Interviewer: The target is a DUF5666 domain-containing protein from Planctomycetota, possibly just one domain of it, and the binder is a nanobody. What surface does it cover?
Target sequence: MSDAPIITGPKSVGVLNKEDDGMVTLKVPGTDYQFKLVPKGETTSSNGEMISGIISAQAERVDVITAGGKFVEPVYGRPRRVQGMITGGDVAANVIIVNAGGAVVHAKLMDLQKAGDFMIGQNVSFDVKPGSTFELSK
Starting nanobody: QVQLQESGGGLVQAGGSLRLSCAVSGISVGLAGNYWYRQAPGKQRELVAIIQLNGKTSYADSAKGRFTISRDNTKNTVYLQMDNLKPEDTAVYYCNAFYLNEDYWGQGTQVTVSS

The predicted pose of the binder on its target:
Amino acid sequence: MSDAPIITGPKSVGVLNKEDDGMVTLKVPGTDYQFKLVPKGETTSSNGEMISGIISAQAERVDVITAGGKFVEPVYGRPRRVQGMITGGDVAANVIIVNAGGAVVHAKLMDLQKAGDFMIGQNVSFDVKPGSTFELSK
Amino acid sequence: QVQLQESGGGLVQAGGSLRLSCAVSGISVGLAGNYWYRQAPGKQRELVAIIQLNGKTSYADSAKGRFTISRDNTKNTVYLQMDNLKPEDTAVYYCNAFYLNEDYWGQGTQVTVSS
Repeated sequence: MSDAPIITGPKSVGVLNKEDDGMVTLKVPGTDYQFKLVPKGETTSSNGEMISGIISAQAERVDVITAGGKFVEPVYGRPRRVQGMITGGDVAANVIIVNAGGAVVHAKLMDLQKAGDFMIGQNVSFDVKPGSTFELSK
Repeated sequence: QVQLQESGGGLVQAGGSLRLSCAVSGISVGLAGNYWYRQAPGKQRELVAIIQLNGKTSYADSAKGRFTISRDNTKNTVYLQMDNLKPEDTAVYYCNAFYLNEDYWGQGTQVTVSS
């Protein structure tokens, strides 16, 4: 099965806006997605320009599933649940990288779960804790 | 409908062993993720053991080396073997199955470890 064609690497893309409360919103054009995220590093509104960066989240229990699509819930606000396909990871950091369709999420695993126990191509579903971050790419 | 029933709890002396069973009906355990949680009085429910859909297992640090999760697809049953039990393992133990984006819970079984 082909993955979403607009996301091929470890980065998420969209239009970035700085909010009054110090958060940022990453709006994914062509979709309803508007992710409210904690900025990591120096960030500013992209003024309608497409930019890329890393979405990072702290995962709760990660479940391996057979299928079920790629998504982040809710479409507006902070990410609460992520579902998608593992496309990479970092065993030393205990991170899996998940293509969730409208976003690529770098999910830090619970200590109970190890990134090395997952494989690229597996479909996963998991809740995320508050405080997901966005770091603008160089 | 999906139902989960735990059994095998009870009173045991420290250092002893118990084997909990979770009989599942309404779904095949081989098509679900399966988990054991526990909740001690006055504490939040905590995840103790995982057996993923693909058979991979994971354990909380407090359980590692002492507890073993397994399943038997022919009996449609998930097990938690608990060895070298300690008073701090006293809790209600719940089995859980994750299937089609839904969590299903048993009613719980009491494990009491006397000092």

Designer: Mainly two loop stretches of the target, R61 to T66 and M110 to Q113, which mix charged and greasy side chains. Numbering is sequential along each chain, with no antibody scheme. Everything said here about structures and binding is computed, not measured.

Interviewer: What holds the starting design, our first reference, in place?

Designer: The binder's Y37, N96 and D103 make polar contacts with target R61, and its Y35 hydrogen-bonds to target D63. Binder Q52 bonds to the backbone of target V62 and V64, while L47, I50, L53 and F98 supply packing.

Interviewer: The first mutant changes S to K at position 58, Y to F at 59 and N to G at 101. What does that do to affinity?

Designer: It lowers predicted affinity sharply, leaving no reliable pose. In the reference, CDR2 residues S58 and Y59 only graze target L112, and N101 in CDR3 hydrogen-bonds to target Q83. Glycine cannot make that side-chain bond, but no single change can be blamed.

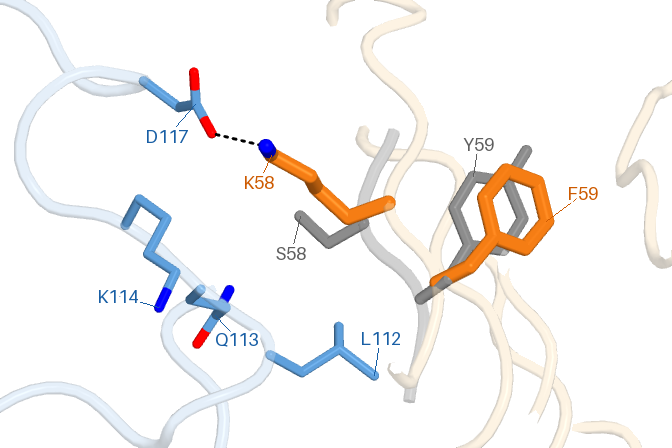
S to K at 58 and Y to F at 59 near target L112 and D117, with old side chains gray, new ones orange and target residues blue. Each close-up shows one of several predicted models, with close polar atoms joined by dashes; the description keeps to bonds found in a majority of the models.

Interviewer: How does I to T at 50, L to P at 53 and S to G at 58 fare?

Designer: It is predicted to fare worse. In CDR2, T50 keeps target L112 but loses Q113, P53 gives up target I65 and T66, and G58 still skims L112. The binder shifts and Q52 loses its backbone bonds, so the smaller side chains may leave too little support.

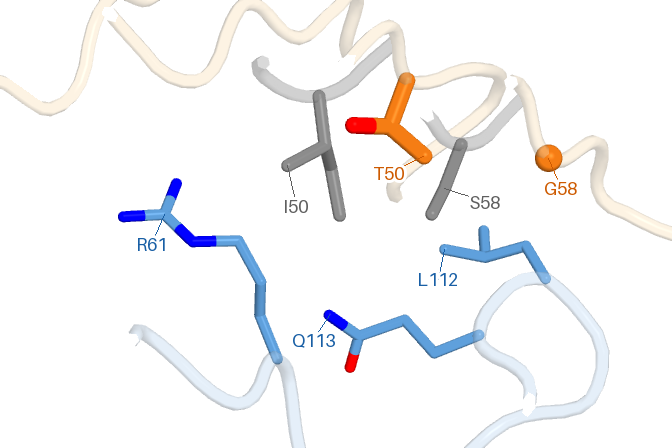
I to T at 50 and S to G at 58, with target R61, L112 and Q113.

Interviewer: Does it bind better with L to S at 31, G to P at 33 and N to M at 34?

Designer: No, worse in the prediction. These CDR1 positions have no consistent target contact beforehand, and afterwards only P33 brushes target D63 and V64. The contacts don't explain the loss.

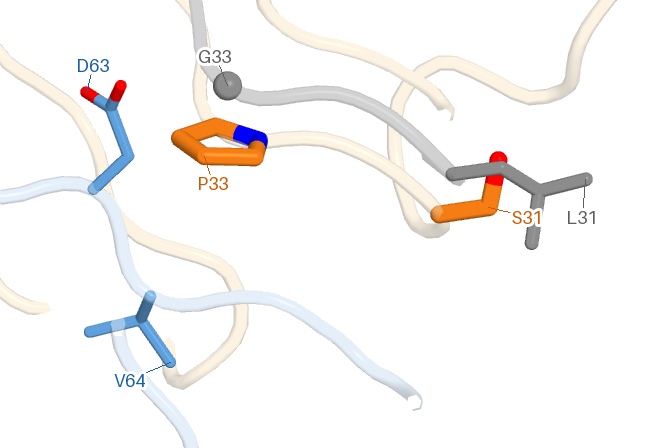
G to P at 33 and L to S at 31, with target D63 and V64.

Interviewer: Do Y to W at 35 and Y to A at 59 weaken binding?

Designer: Yes, greatly, by the model, which cannot place the binder confidently. Y35 in CDR1 lies against target R61 and bonds to D63, and tryptophan is bulkier and lacks the hydroxyl. Removing the Y59 ring could also matter.

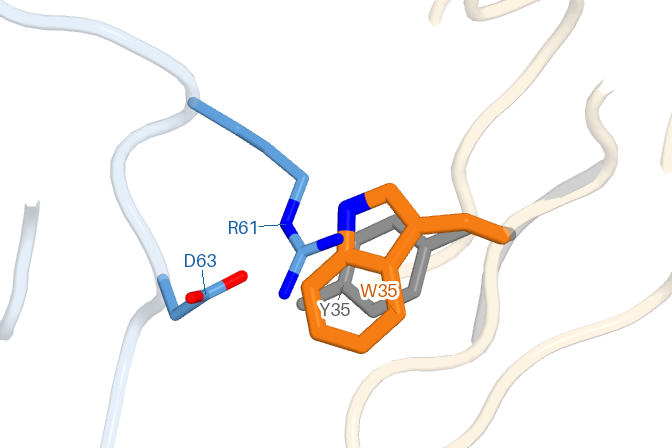
Y to W at 35, laid onto the reference pose beside target R61 and D63.

Interviewer: How does L to R at 53, S to N at 58 and N to A at 96 stack up against the reference?

Designer: Roughly level in predicted binding. R53 keeps target T66 but loses I65, and A96 in CDR3 drops the hydrogen bond to target R61. N58 gains one to target D117, which may offset those losses.

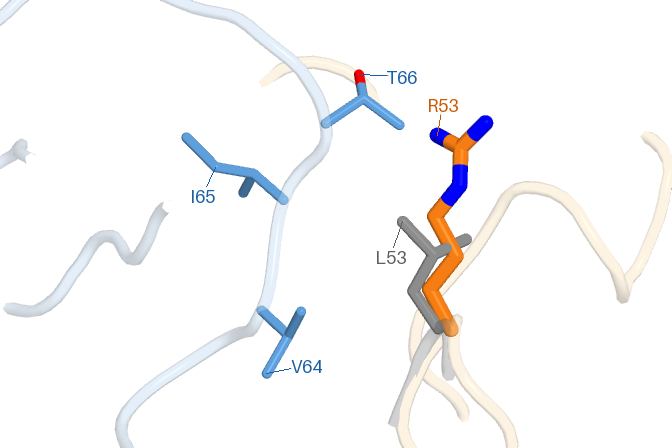
L to R at 53, with target V64, I65 and T66.

Interviewer: What do S to D at 58 and N to S at 101 do to affinity?

Designer: They lower the computed affinity. D58 packs against target L112 but brings a negative charge near target D117, and the shorter S101 loses the bond to target Q83. Either repulsion or the missing bond could be responsible.

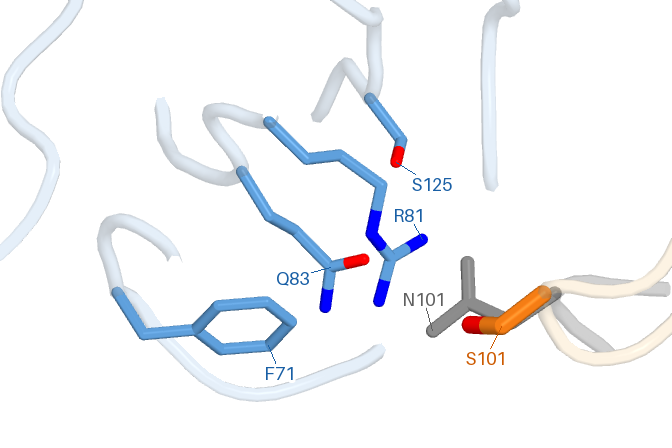
N to S at 101, with target F71, R81, Q83 and S125.

Interviewer: How does S to K at 58 with Y to H at 59 fare?

Designer: Far worse in the model, with no dependable pose. Both original residues touch target L112 only lightly, so their contacts say little. Lysine may fit poorly near target K114, or Y59 may help support the binder's own fold.

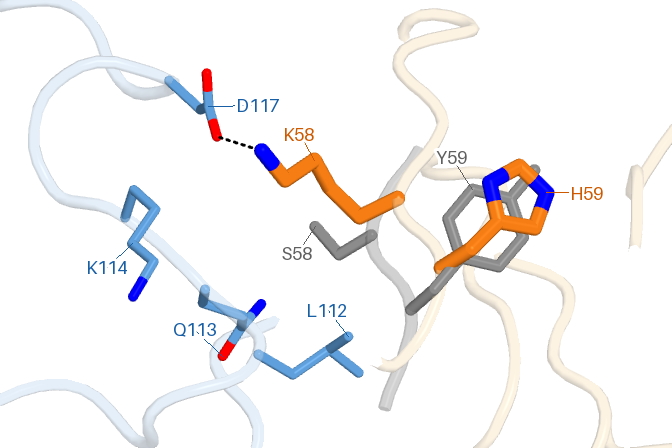
S to K at 58 and Y to H at 59, with target L112, Q113, K114 and D117.

Interviewer: Is binding better with G to S at 30 and N to M at 34?

Designer: Yes, it is predicted to be better, and this mutant becomes the reference. Neither position holds a target contact before or after. An effect on the shape of CDR1 is conceivable, but the contacts offer no explanation.

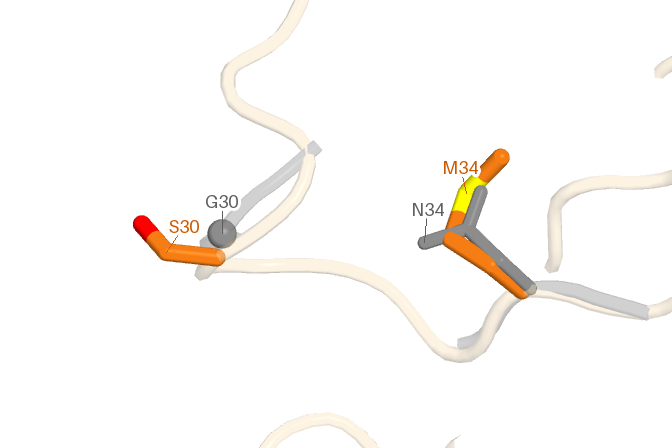
G to S at 30 and N to M at 34, with no target residue close enough to draw.

Interviewer: Do L to P at 53 and N to S at 54 weaken binding?

Designer: Yes, the prediction says they do. L53 rests on target V64, I65 and T66, whereas proline just grazes V64. S54 loses a faint contact with target Q122. Both mutants with P53 lose packing and fall behind, suggesting that proline suits this spot poorly.

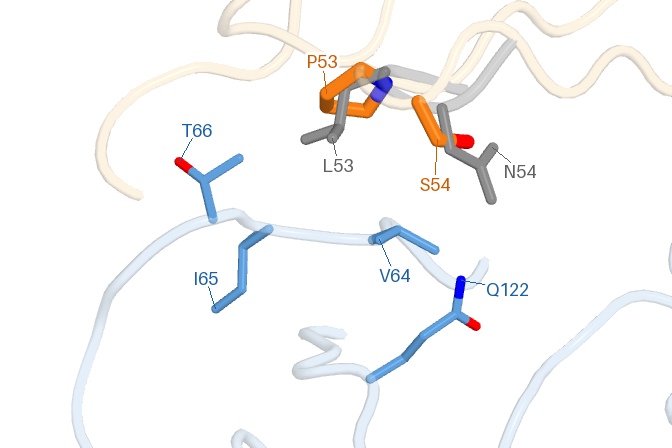
L to P at 53 and N to S at 54, with target V64, I65, T66 and Q122.

Interviewer: Where does Q to L at 52, N to S at 54 and N to D at 101 stand against the reference?

Designer: Far behind on predicted binding. L52 cannot make glutamine's bonds to the backbone of target V62 and V64, and in a shifted pose it lies against target D117. D101 bonds to target T66 and A67, but binder Y35 loses its bond to target D63, and S54 contacts nothing steadily. The losses apparently outweigh the gains in this combination.

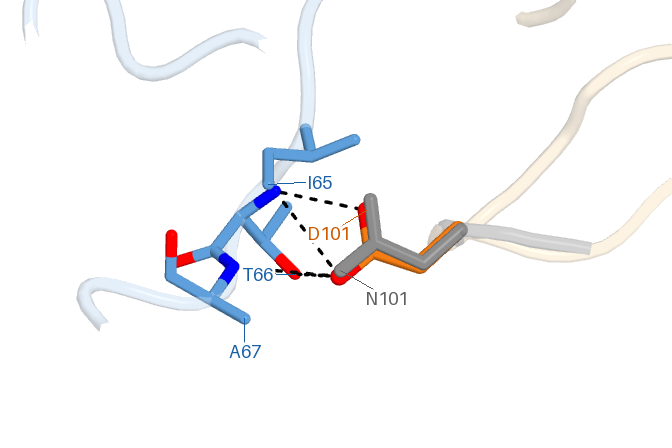
N to D at 101 beside target I65, T66 and A67, with the reference binder laid onto the mutant's pose.

Interviewer: What do L to S at 31, Y to D at 35 and N to D at 101 do to affinity?

Designer: They raise predicted affinity, and all three carry forward. D35 forms a salt bridge with target R61, and D101 turns a glancing contact into a salt bridge with target R81. S31 stays clear of the target. Pairing acids with arginines plausibly outweighs D35's closeness to target D63 and the loss of binder N96's bond to R61.

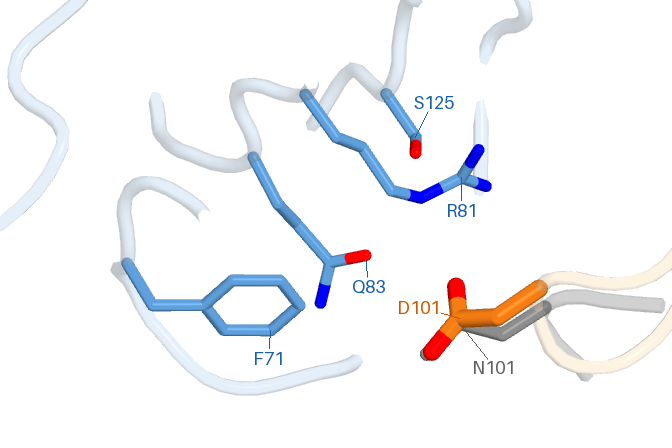
N to D at 101, with target F71, R81, Q83 and S125.

Interviewer: How does D to Y at 35, Q to N at 52 and S to T at 58 fare?

Designer: It is expected to fare much worse. Y35 trades the salt bridge for its old bond to target D63, and T58 packs against target L112. Asparagine is one carbon shorter than glutamine, and N52 no longer reaches target V62 and V64. That loss, with nothing in its place, is a likely contributor.

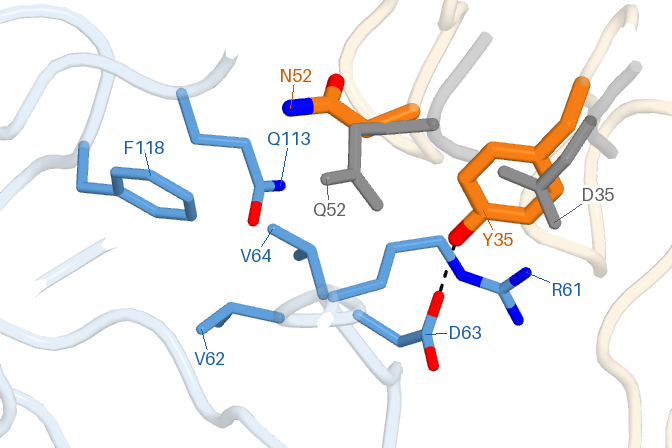
Q to N at 52 and D to Y at 35, with target R61, V62, D63 and V64.

Interviewer: Does it bind better with D to G at 35, N to R at 96 and D to L at 101?

Designer: No, the model has it far worse and finds no trustworthy pose. The acids that pair with target R61 and R81 are both gone, and R96 puts a positive charge at a position next to R61. Those are probably unfavorable together.

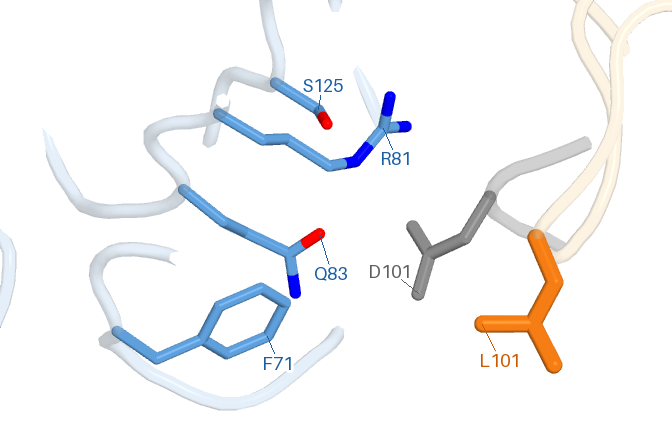
D to L at 101, laid onto the reference pose near target F71, R81, Q83 and S125.

Interviewer: Do G to P at 33, D to Y at 35 and Q to L at 52 weaken binding?

Designer: No, they strengthen predicted binding, making this the reference. P33 has no lasting target contact, and Y35 packs against target R61 without the salt bridge. The pose shifts, and L52 leaves target V62 and V64 for D117. Binder S58 now bonds to the backbone of target L112, binder A60 packs against that leucine, and D101 bonds to target T66 and A67. A similar arrangement did badly with L31, G33 and S54 in the binder, so the benefit seems to depend on the combination.

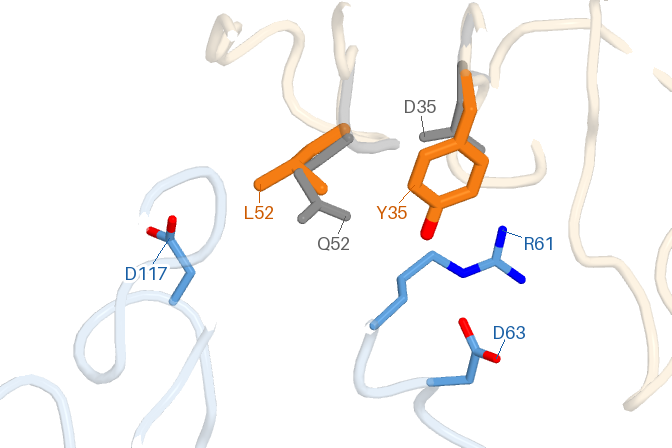
Q to L at 52 and D to Y at 35 with target R61, D63 and D117, the previous binder laid onto the mutant's pose.

Interviewer: How does Y to E at 35 with F to L at 98 stack up?

Designer: Far behind in the prediction, without a convincing pose. The Y35 ring covers target R61, and F98 in CDR3 covers target D63 and I65. Losing both rings may remove too much packing. Acidity alone is a weak explanation, since D35 worked in the earlier pose.

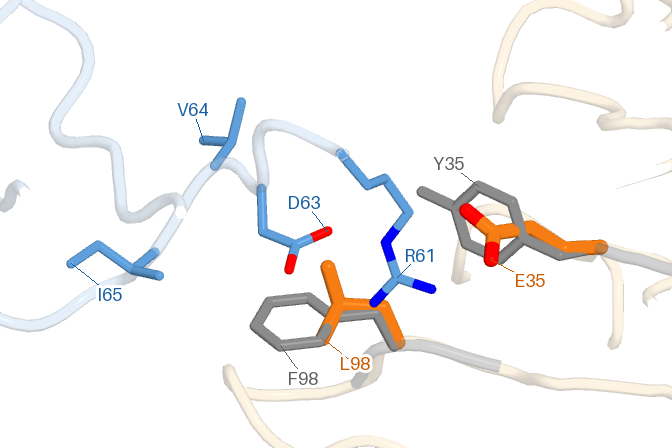
F to L at 98 and Y to E at 35, laid onto the reference pose by target R61, D63 and I65.

Interviewer: What do Y to H at 35, N to K at 96 and D to R at 101 do to affinity?

Designer: Modelled affinity drops steeply, and the pose becomes uncertain. H35 offers target R61 a smaller ring, and K96 replaces a hydrogen-bond partner of R61 with a like charge. Arginine at 101 cannot accept hydrogen bonds as aspartate can at target T66 and A67. Any of these could contribute.

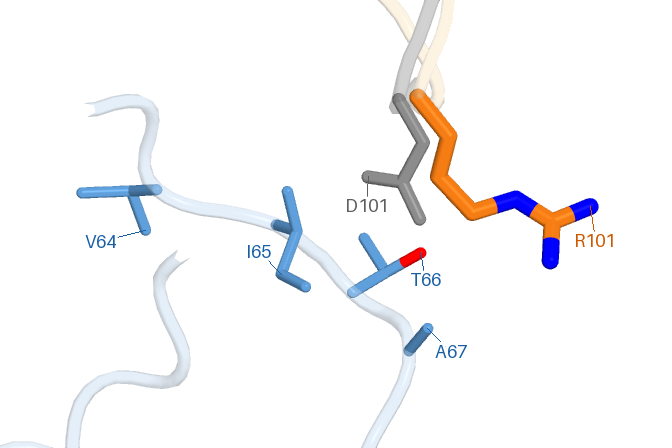
D to R at 101, laid onto the reference pose by target V64, I65, T66 and A67.

Interviewer: How does S to N at 58 with D to Y at 101 fare?

Designer: Much worse, as computed. N58 bonds to target D117 but gives up serine's bond to the L112 backbone. Y101 keeps target I65 and A67 but loses the bonds to T66. Small polar side chains seem to fit these loop backbones better in this pose.

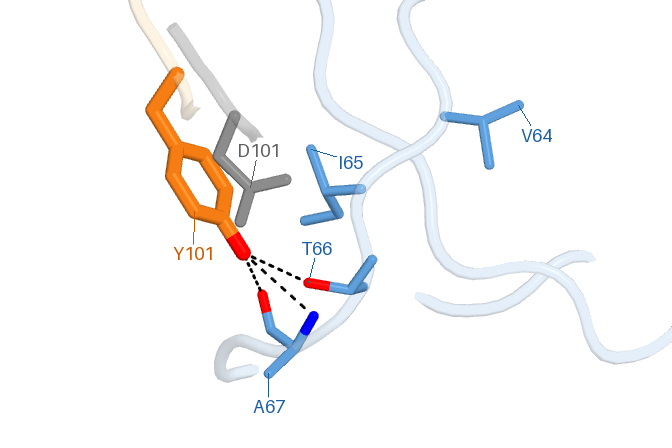
D to Y at 101, with target V64, I65, T66 and A67.

Interviewer: Is binding better with Y to H at 35, Y to V at 59 and F to D at 98?

Designer: No, it is predicted to be far worse, with no credible pose. D98 swaps a packing ring for an acid beside target D63, which likely repels it. H35 alters the contact with target R61, and V59 removes a ring that skims target L112.

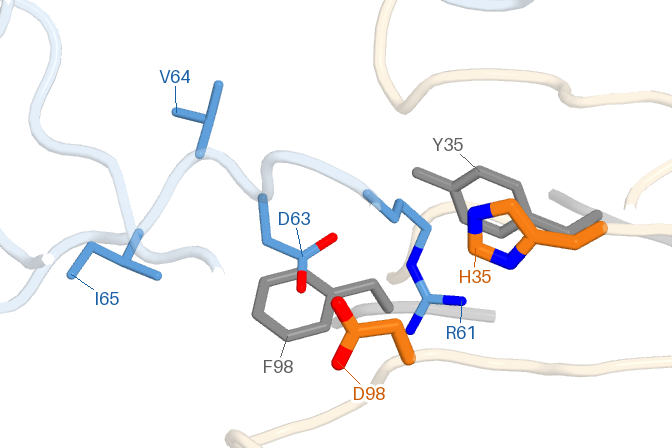
F to D at 98 and Y to H at 35, with target R61, D63, V64 and I65.

Interviewer: Which design comes out best overall?

Designer: The current reference, with a confident interface and far better predicted binding than the start. It carries S30, S31, P33, M34, L52 and D101, with tyrosine restored at 35.
Final sequence: QVQLQESGGGLVQAGGSLRLSCAVSGISVSSAPMYWYRQAPGKQRELVAIILLNGKTSYADSAKGRFTISRDNTKNTVYLQMDNLKPEDTAVYYCNAFYLDEDYWGQGTQVTVSS

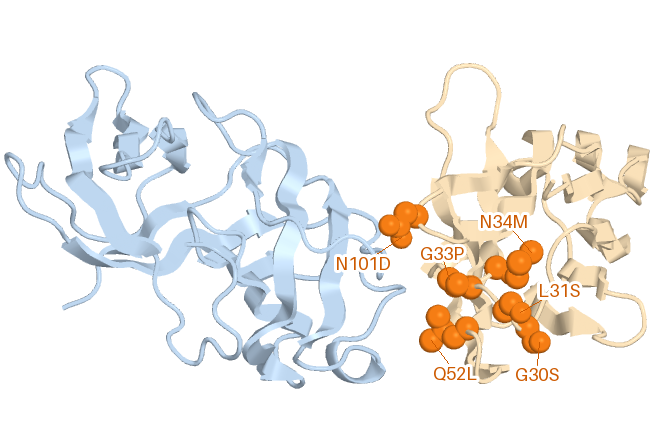
The final complex, with the target pale blue, the binder pale orange and side chains that differ from the start as orange spheres.

Interviewer: What does this target want from a binder?

Designer: The predictions favor surrounding target R61 with a ring at binder position 35, hydrogen-bond partners at 37 and 96, and an acid at 103. They favor an aromatic F98 over target D63 and I65, and a compact acid at 101 bonding to target T66 and A67. Target L112 takes nonpolar packing from binder L47, I50 and A60, plus a backbone bond from S58. Target D117 takes packing from L52 and a salt bridge from K56.

They disfavor positive charges at binder positions 58 and 96, acids at 58 and 98, proline at 53 and replacing Y59. Each of those comes bundled with other changes, so none is established as harmful on its own.